The starting design was a 66-residue helical minibinder set against the UPF0201 protein TCELL_0077 from Desulfurococcaceae.

Target sequence: MPRVTVEAEVRPTESVEKVKRAVQNFFAGDLLVLEVREGWFIVRGVSDSIESLRALRDRARAEGIEPALRSYLVKNRRGNTTSLMLHKQAAYVGRISLIDTPKESPLGPITITIEGDDLDQSIDYLTSS

Starting binder sequence: MSKEEKFQELLKEAVEEVKEAIKNGKSEDEIQDLIAMFQMKLQGITPEEKYKERMDEELAKVLKER

Here is the predicted structure of the unmutated complex.
């Protein structure tokens, strides 16, 4: 079974609820809000189902970027793990903007990690038409 | 100009523009986009996270004052 982990910073100028909403545009599951230091939070979610990313799959189809997403996930593959970073402001409005470095998202990225022996099946699920 | 001087000029501009946006009734989304823009400009001056954090802290104070 895949392990899906999502994480995003909540910087001091941001709303916890808005960052949670941005994450929830793409991840279905319970979210924890963890204070890591005064005024600084992390939103984190974990799921044992690739279907927690159904909205990501559906948006990829709507935007027609399945081949680009597949290439991205294959490029980032390390053993049984792959990951993607989303531009946070694009995610707020429900759009996929895949970034290669955290700095491309000036308020930090949304990071999604997918791990498991069945990683090819998970990548197929996310990038299917 | 030194890195610190460039930062202080950018921070002054950011504070002024965020205050003006608040005064003009801009939405929270519009203000966040403005803050993101200034954080992007700061990355052009320095890659150091401590400067991003300093800008965060000062702009958060401005937001609390509204």
């Amino acid at each position: 079974m895949p392990r899906v982990t999502v994480e995003a910073e909540v910087r001091p100028t941001e709303s916890v609820e808005k960052v949670k909403r941005a994450v929830q545009n793409f991840f279905a599951g319970d979210l924890l809000v963890l204070e890591v230091r005064e005024g600084w939070f992390i939103v984190r979610g974990v799921s044992d189902s690739i279907e927690s990313l159904r909205a990501l799959r559906d948006r990829a189809r709507a935007e027609g970027i399945e081949p680009a997403l597949r290439s991205y996930l294959v490029k980032n593959r390390r053993g049984n793990t792959t990951s993607l970073m989303l531009h946070k402001q694009a995610a707020y409005v429900g759009r996929i903007s895949l970034i290669d470095t955290p700095k491309e998202s000036p308020l930090g990225p949304i990071t999604i990690t997918i791990e498991g022996d069945d990683l090819d099946q998970s990548i197929d699920y996310l990038t299917s038409s | 100009m030194s890195k610190e001087e460039k930062f202080q000029e950018l921070l002054k501009e950011a504070v002024e523009e965020v205050k003006e946006a608040i005064k003009n009734g801009k939405s929270e989304d519009e203000i966040q986009d403005l803050i993101a823009m200034f954080q992007m400009k700061l990355q052009g001056i320095t890659p150091e996270e401590k400067y991003k954090e300093r800008m965060d802290e000062e702009l958060a104070k401005v937001l609390k004052e509204r």

All structures and binding changes described here were predicted computationally, not observed in experiments.

The binder met the target with two helices. Along helix 2, E28 and D29 formed salt bridges with target K18, while A36, Q39 and M40 gathered around the target's P106 loop. Helix 3 lay along the target's R11–T13 loop, with binder E49 and D56 paired with R11, and binder E53 reaching target R37 and W40.

## Variant 1: A36L + M40Q

Carrying A36L + M40Q, the predicted complex appeared far less stable than the starting one. Binder L36 kept alanine's contacts with target P106 and L107 and added Q89, while Q40 still rested on P106. Extra bulk at 36 or a polar amide beside the proline could have been costly, but the pair did not separate these possibilities.

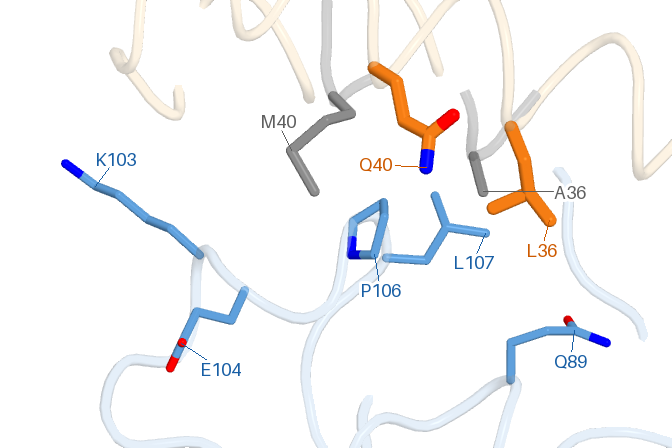
A36L + M40Q near target Q89, P106 and L107, with old side chains in gray, new ones in orange and target residues in blue. Here and below, any dashes link polar atoms that lie close in one sampled model; the discussion ignores those that don't recur across predictions.

## Variant 2: E49D + L59E

The model suggested that E49D + L59E greatly loosened binding, and it found no reliable placement for the binder. Originally, E49 paired with target R11 and L59 only grazed target T13. The shorter aspartate may have fallen short of the arginine, or a charge at 59 may have disturbed the binder's own packing.

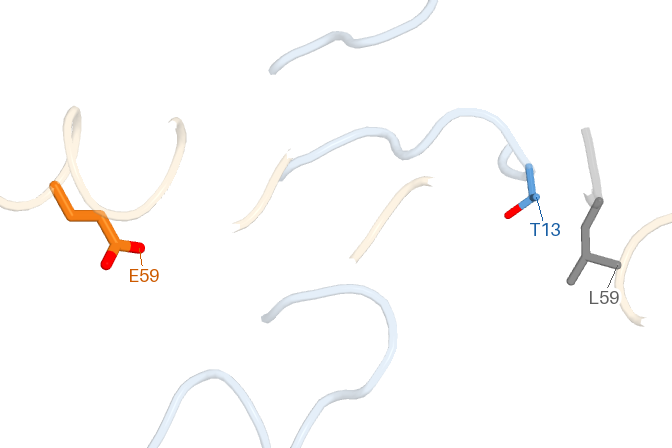
L59E near target T13, overlaid on the earlier design's pose.

## Variant 3: D56Q

On this prediction, D56Q would make binding weaker. Binder D56 had formed a salt bridge with target R11 and lain against R11, P12 and W40. Glutamine gave up the bridge and the W40 contact for hydrogen bonds to target T13, apparently a poor exchange. Binder Q32 and K52 also lost their hydrogen bonds to the target backbone.

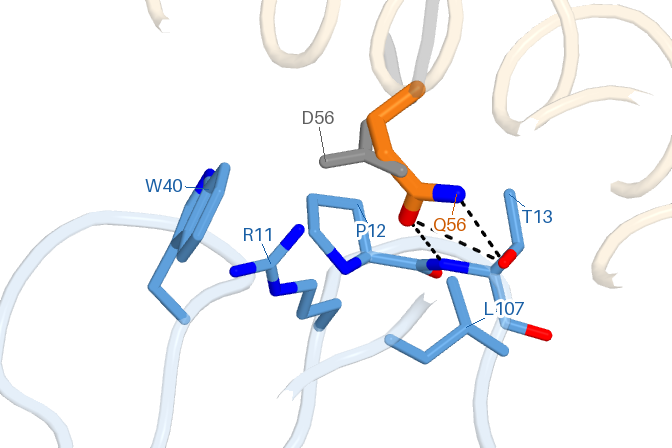
D56Q among target R11, P12, T13 and W40.

## Variant 4: Q32R + M40I

With Q32R + M40I, the modeled complex appeared less stable than the running best, still the starting design. Binder Q32 had hydrogen-bonded to the backbone of target T13. Arginine instead lay against Y92 and L107, bringing its positive charge close to target K18. Repulsion was a plausible cause, although I40, which kept the P106 contact, could have contributed.

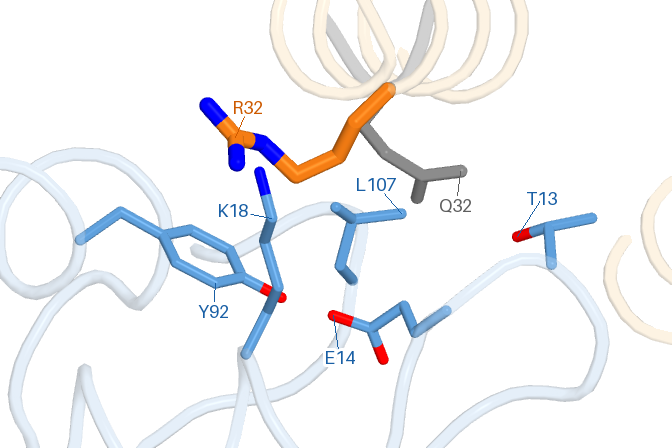
Q32R beside target T13, K18, Y92 and L107.

## Variant 5: Q32D

The modeled complex suggested that Q32D tightened binding. Aspartate traded the hydrogen bond to the target's T13 backbone for a salt bridge with K18. A short acidic side chain seemed to suit this lysine better than a neutral amide did. The edit was carried forward in the new running best.

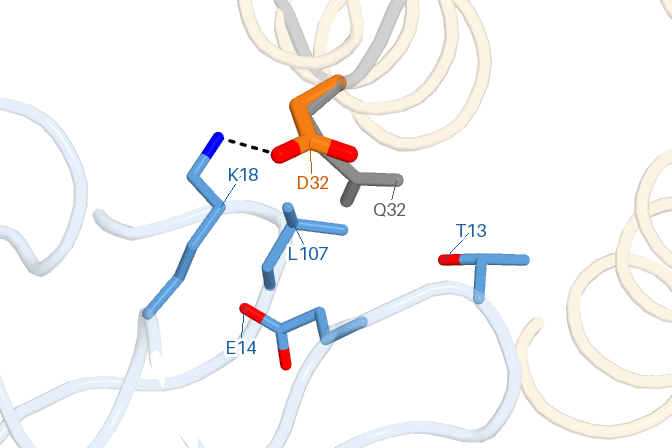
Q32D beside target T13, E14 and K18.

## Variant 6: A36L

A36L on its own was predicted to make binding weaker. Leucine again reached target Q89 as well as P106 and L107, but binder D33 lost the hydrogen bond it made to Q89 in the running best. The larger side chain probably crowded a space that alanine already fitted, so touching more of the target brought no benefit.

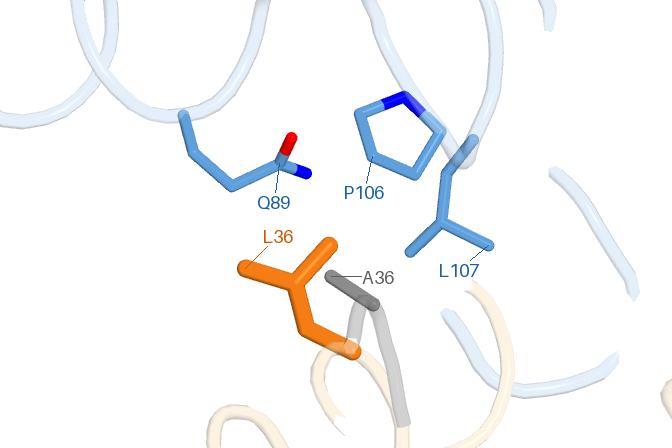
A36L among target Q89, P106 and L107.

## Variant 7: E16K

Carrying E16K, the computed complex appeared about as stable as the running best. This position lay on binder helix 1, where neither side chain made a lasting contact with the target. That likely explained why even a charge reversal mattered little. The edit was not kept.

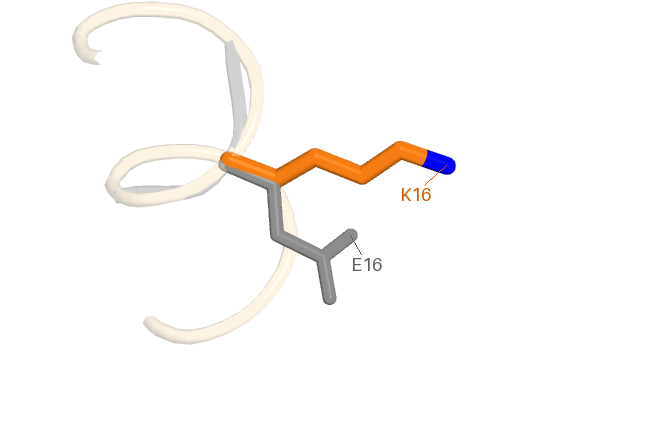
E16K, with no target residue near enough to be drawn.

## Variant 8: L63F

The model suggested that L63F loosened binding considerably. Both leucine and phenylalanine rested on target T13, but farther along helix 3, binder E49 lost its salt bridge to target R11 and D56 no longer packed against that arginine. Accommodating the ring may have shifted the helix along the loop.

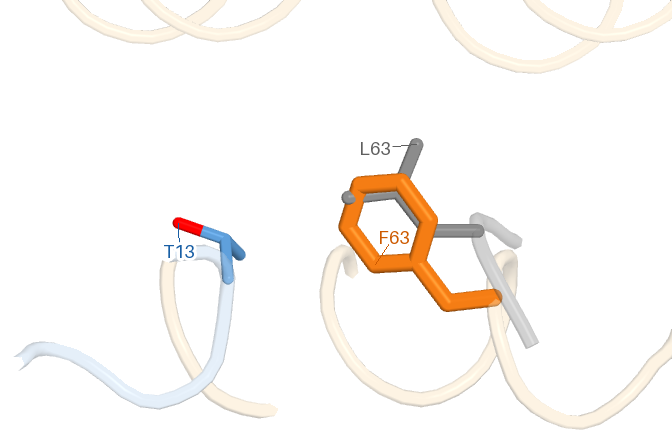
L63F next to target T13.

## Variant 9: Q39M

On this prediction, Q39M would make binding stronger. Both side chains reached from helix 2 to target P106, so the contacts alone did not explain the gain. Methionine is flexible and nonpolar, and it may have matched the proline ring better than an amide that needs hydrogen-bond partners. Q39M joined Q32D in the running best.

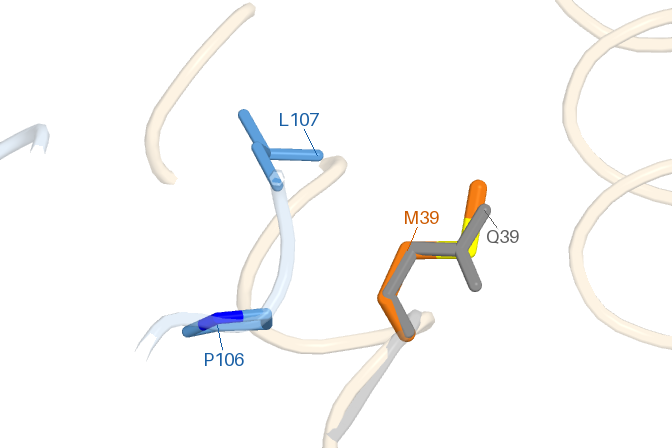
Q39M beside target P106 and L107.

## Variant 10: Q43W

With Q43W, the predicted complex appeared less stable than the running best. Binder Q43 had hydrogen-bonded to the backbone of target K103, whereas tryptophan only leaned against that residue. The large ring apparently did not make up for the lost polar interaction.

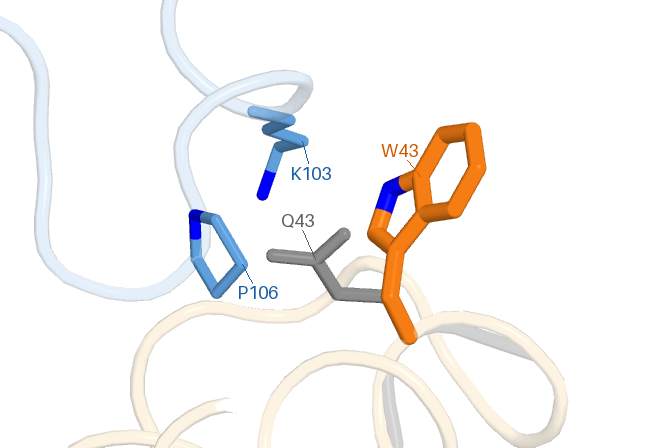
Q43W near target K103 and P106.

## Variant 11: E28R + L63R

Modeling suggested that E28R + L63R sharply loosened binding, leaving the binder's position uncertain. Binder E28 had lain against target K18, and L63 against target T13. Arginine at 28 could have repelled the lysine, while arginine at 63 put a long, charged group in place of a compact nonpolar one. Either or both could have been responsible.

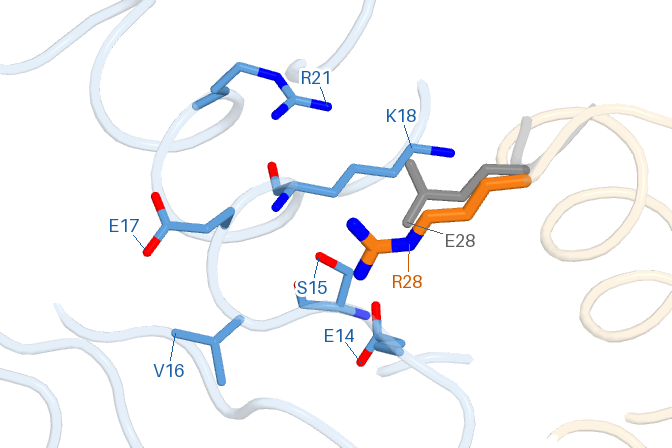
E28R near target E14, K18 and R21, overlaid on the earlier design's pose.

## Variant 12: D29L

On this prediction, D29L would make binding essentially no different. This helix 2 position exchanged a salt bridge with target K18 for packing against target Y92. The new contact may have balanced the loss, especially with binder D32 still available to pair with the lysine. The running best retained D29.

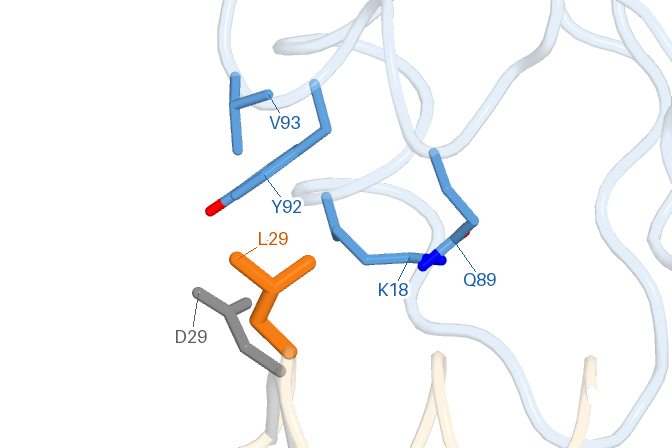
D29L near target K18, Q89 and Y92.

## Variant 13: D33L + D56L

Carrying D33L + D56L, the modeled complex appeared far less stable than the running best. Binder L33 could not keep the hydrogen bond to target Q89 and only brushed it. L56 lay along target R11, P12 and T13 but lacked aspartate's salt bridge and W40 contact. Binder E49 and K52 also lost polar links to the target. These combined losses probably outweighed any nonpolar packing, though neither edit could be singled out.

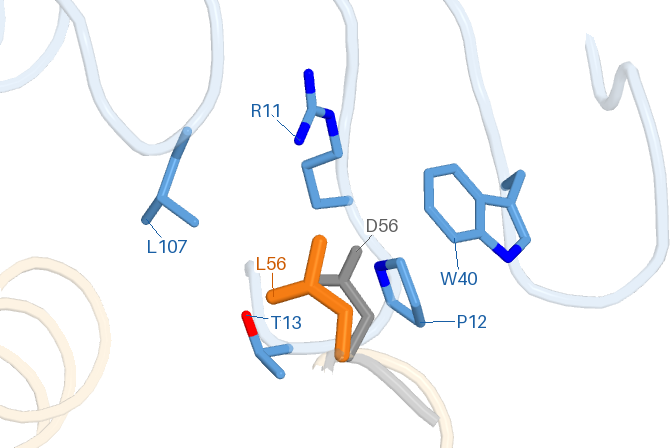
D56L among target R11, P12, T13 and W40.

## Variant 14: D32L

The modeled complex suggested that D32L greatly loosened binding. Leucine touched target K18 and L107 but could not form the salt bridge. Binder E28 also lost its contact with K18, and binder K52 its hydrogen bond to the P106 backbone. This supported the inference that position 32 helped through its negative charge.

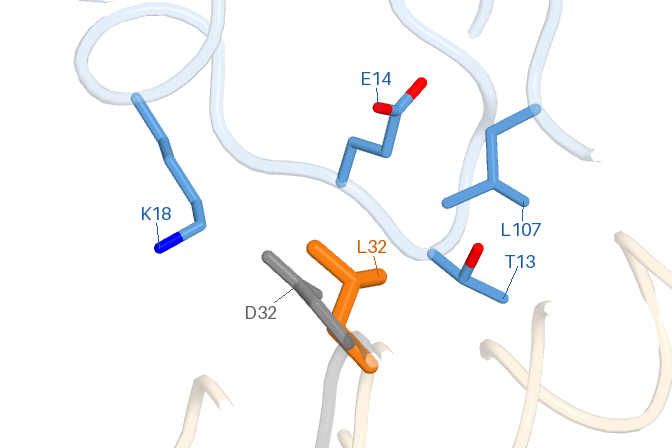
D32L beside target E14, K18 and L107.

## Variant 15: A36Y + K52T

A36Y + K52T was predicted to make binding much weaker. Tyrosine met target Q89 instead of L107, and binder D33 lost its hydrogen bond to Q89, as it had with A36L alone. The short threonine gave up lysine's packing against target R11 and its hydrogen bond to the P106 backbone. Binder D56 also stopped packing against R11 and W40. Crowding at one site and lost reach at the other may both have mattered.

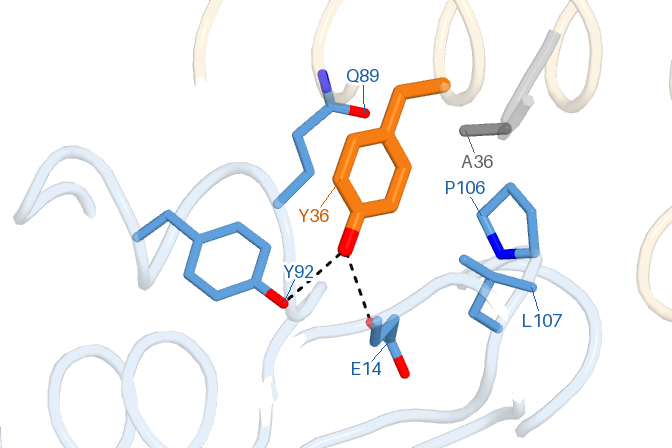
A36Y among target Q89, Y92, P106 and L107.

## Variant 16: Q43D + D56F

Carrying Q43D + D56F, the predicted complex appeared more stable than the running best, and both edits were kept. Binder D43 replaced a backbone hydrogen bond to target K103 with a salt bridge. F56 surrendered the salt bridge to target R11 but retained packing against R11, P12 and W40 and added L107. Binder E57 gained links to target R37 and W40, while E49 and K52 lost theirs to R11 and the P106 backbone.

Unlike glutamine or leucine at 56, phenylalanine preserved the W40 contact, and its broad ring may have compensated for the missing charge. Neither edit was tested alone, however, so the gain belonged to the pair.

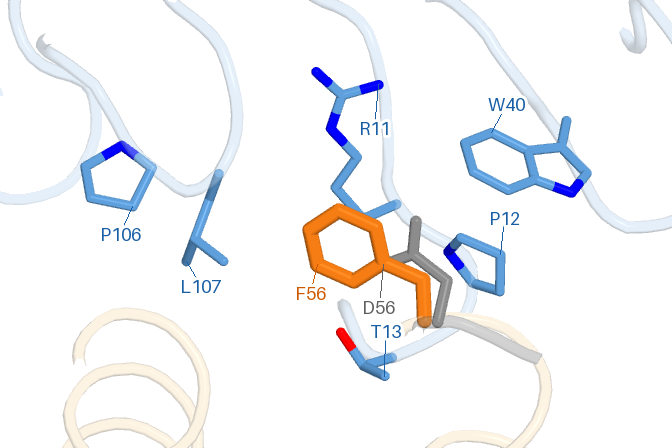
D56F among target R11, P12, W40 and L107.

## Variant 17: L59D

The model suggested that L59D loosened binding severely, and no dependable bound arrangement emerged. Binder L59 had scarcely reached target T13, so direct contacts did not explain the result. Both variants with an acid here fared badly, suggesting that leucine supported the binder's own packing or sat somewhere too sheltered for a charge.

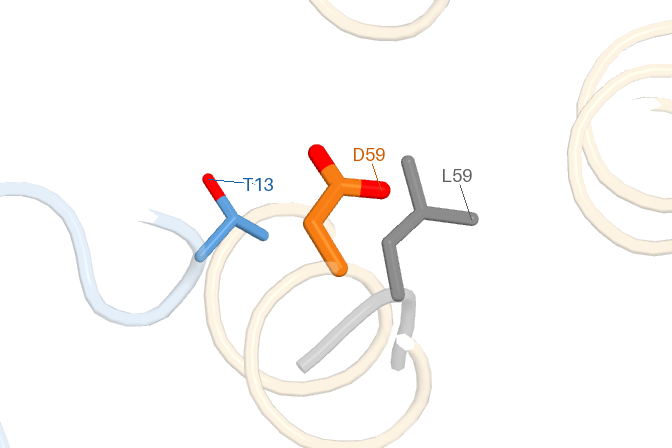
L59D near target T13, overlaid on the earlier design's pose.

## Variant 18: D32Q

On this prediction, D32Q would make binding far weaker, with the binder no longer reliably placed. Binder D32 had paired with target K18 and touched L107, despite lying near the like charge of target E14. Glutamine had been tolerated in the starting design, so the edited interface may have grown more dependent on this salt bridge. D32 stayed.

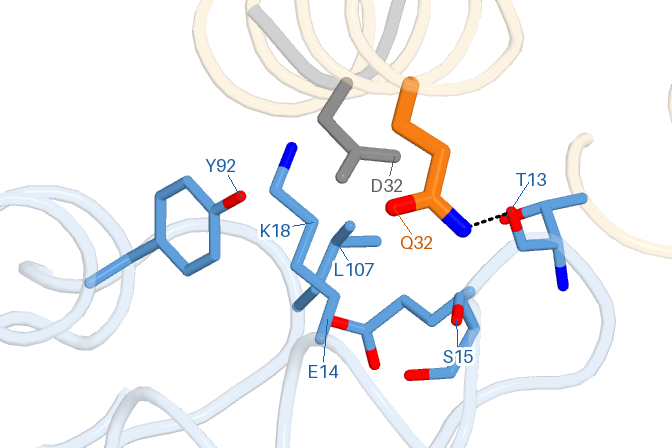
D32Q beside target E14, K18 and L107.

## The final design

The overall best design carried Q32D + Q39M + Q43D + D56F. It was predicted to bind far better than the starting design, with a confidently modeled interface.

Final binder sequence: MSKEEKFQELLKEAVEEVKEAIKNGKSEDEIDDLIAMFMMKLDGITPEEKYKERMFEELAKVLKER

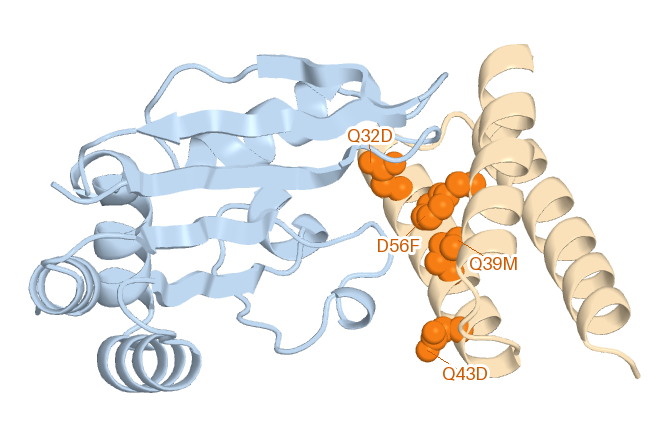
The whole final complex, with the target in pale blue, the binder in pale orange and side chains that differ from the start as orange spheres.

On binder helix 2, the predictions favored acidic side chains facing the target's lysines. The clearest case was aspartate at 32, opposite K18, while aspartate at 43, opposite K103, had support only as part of a pair. Between them, the preferred residues were a hydrogen-bonding aspartate at 33 for target Q89, a small alanine at 36 and a nonpolar methionine at 39 near P106.

On helix 3, they favored phenylalanine at 56, when accompanied by D43, spanning target R11, P12, W40 and L107. Binder glutamates at 53 and 57 engaged target R37 and W40, and leucine remained the best residue tried at 59 and 63.

Binder positions 16 and 29 tolerated the edits tested. The predictions argued against losing the acid at 32, adding bulk at 36 or 63, placing tryptophan at 43, giving up the W40 contact at 56, or putting a negative charge at 59.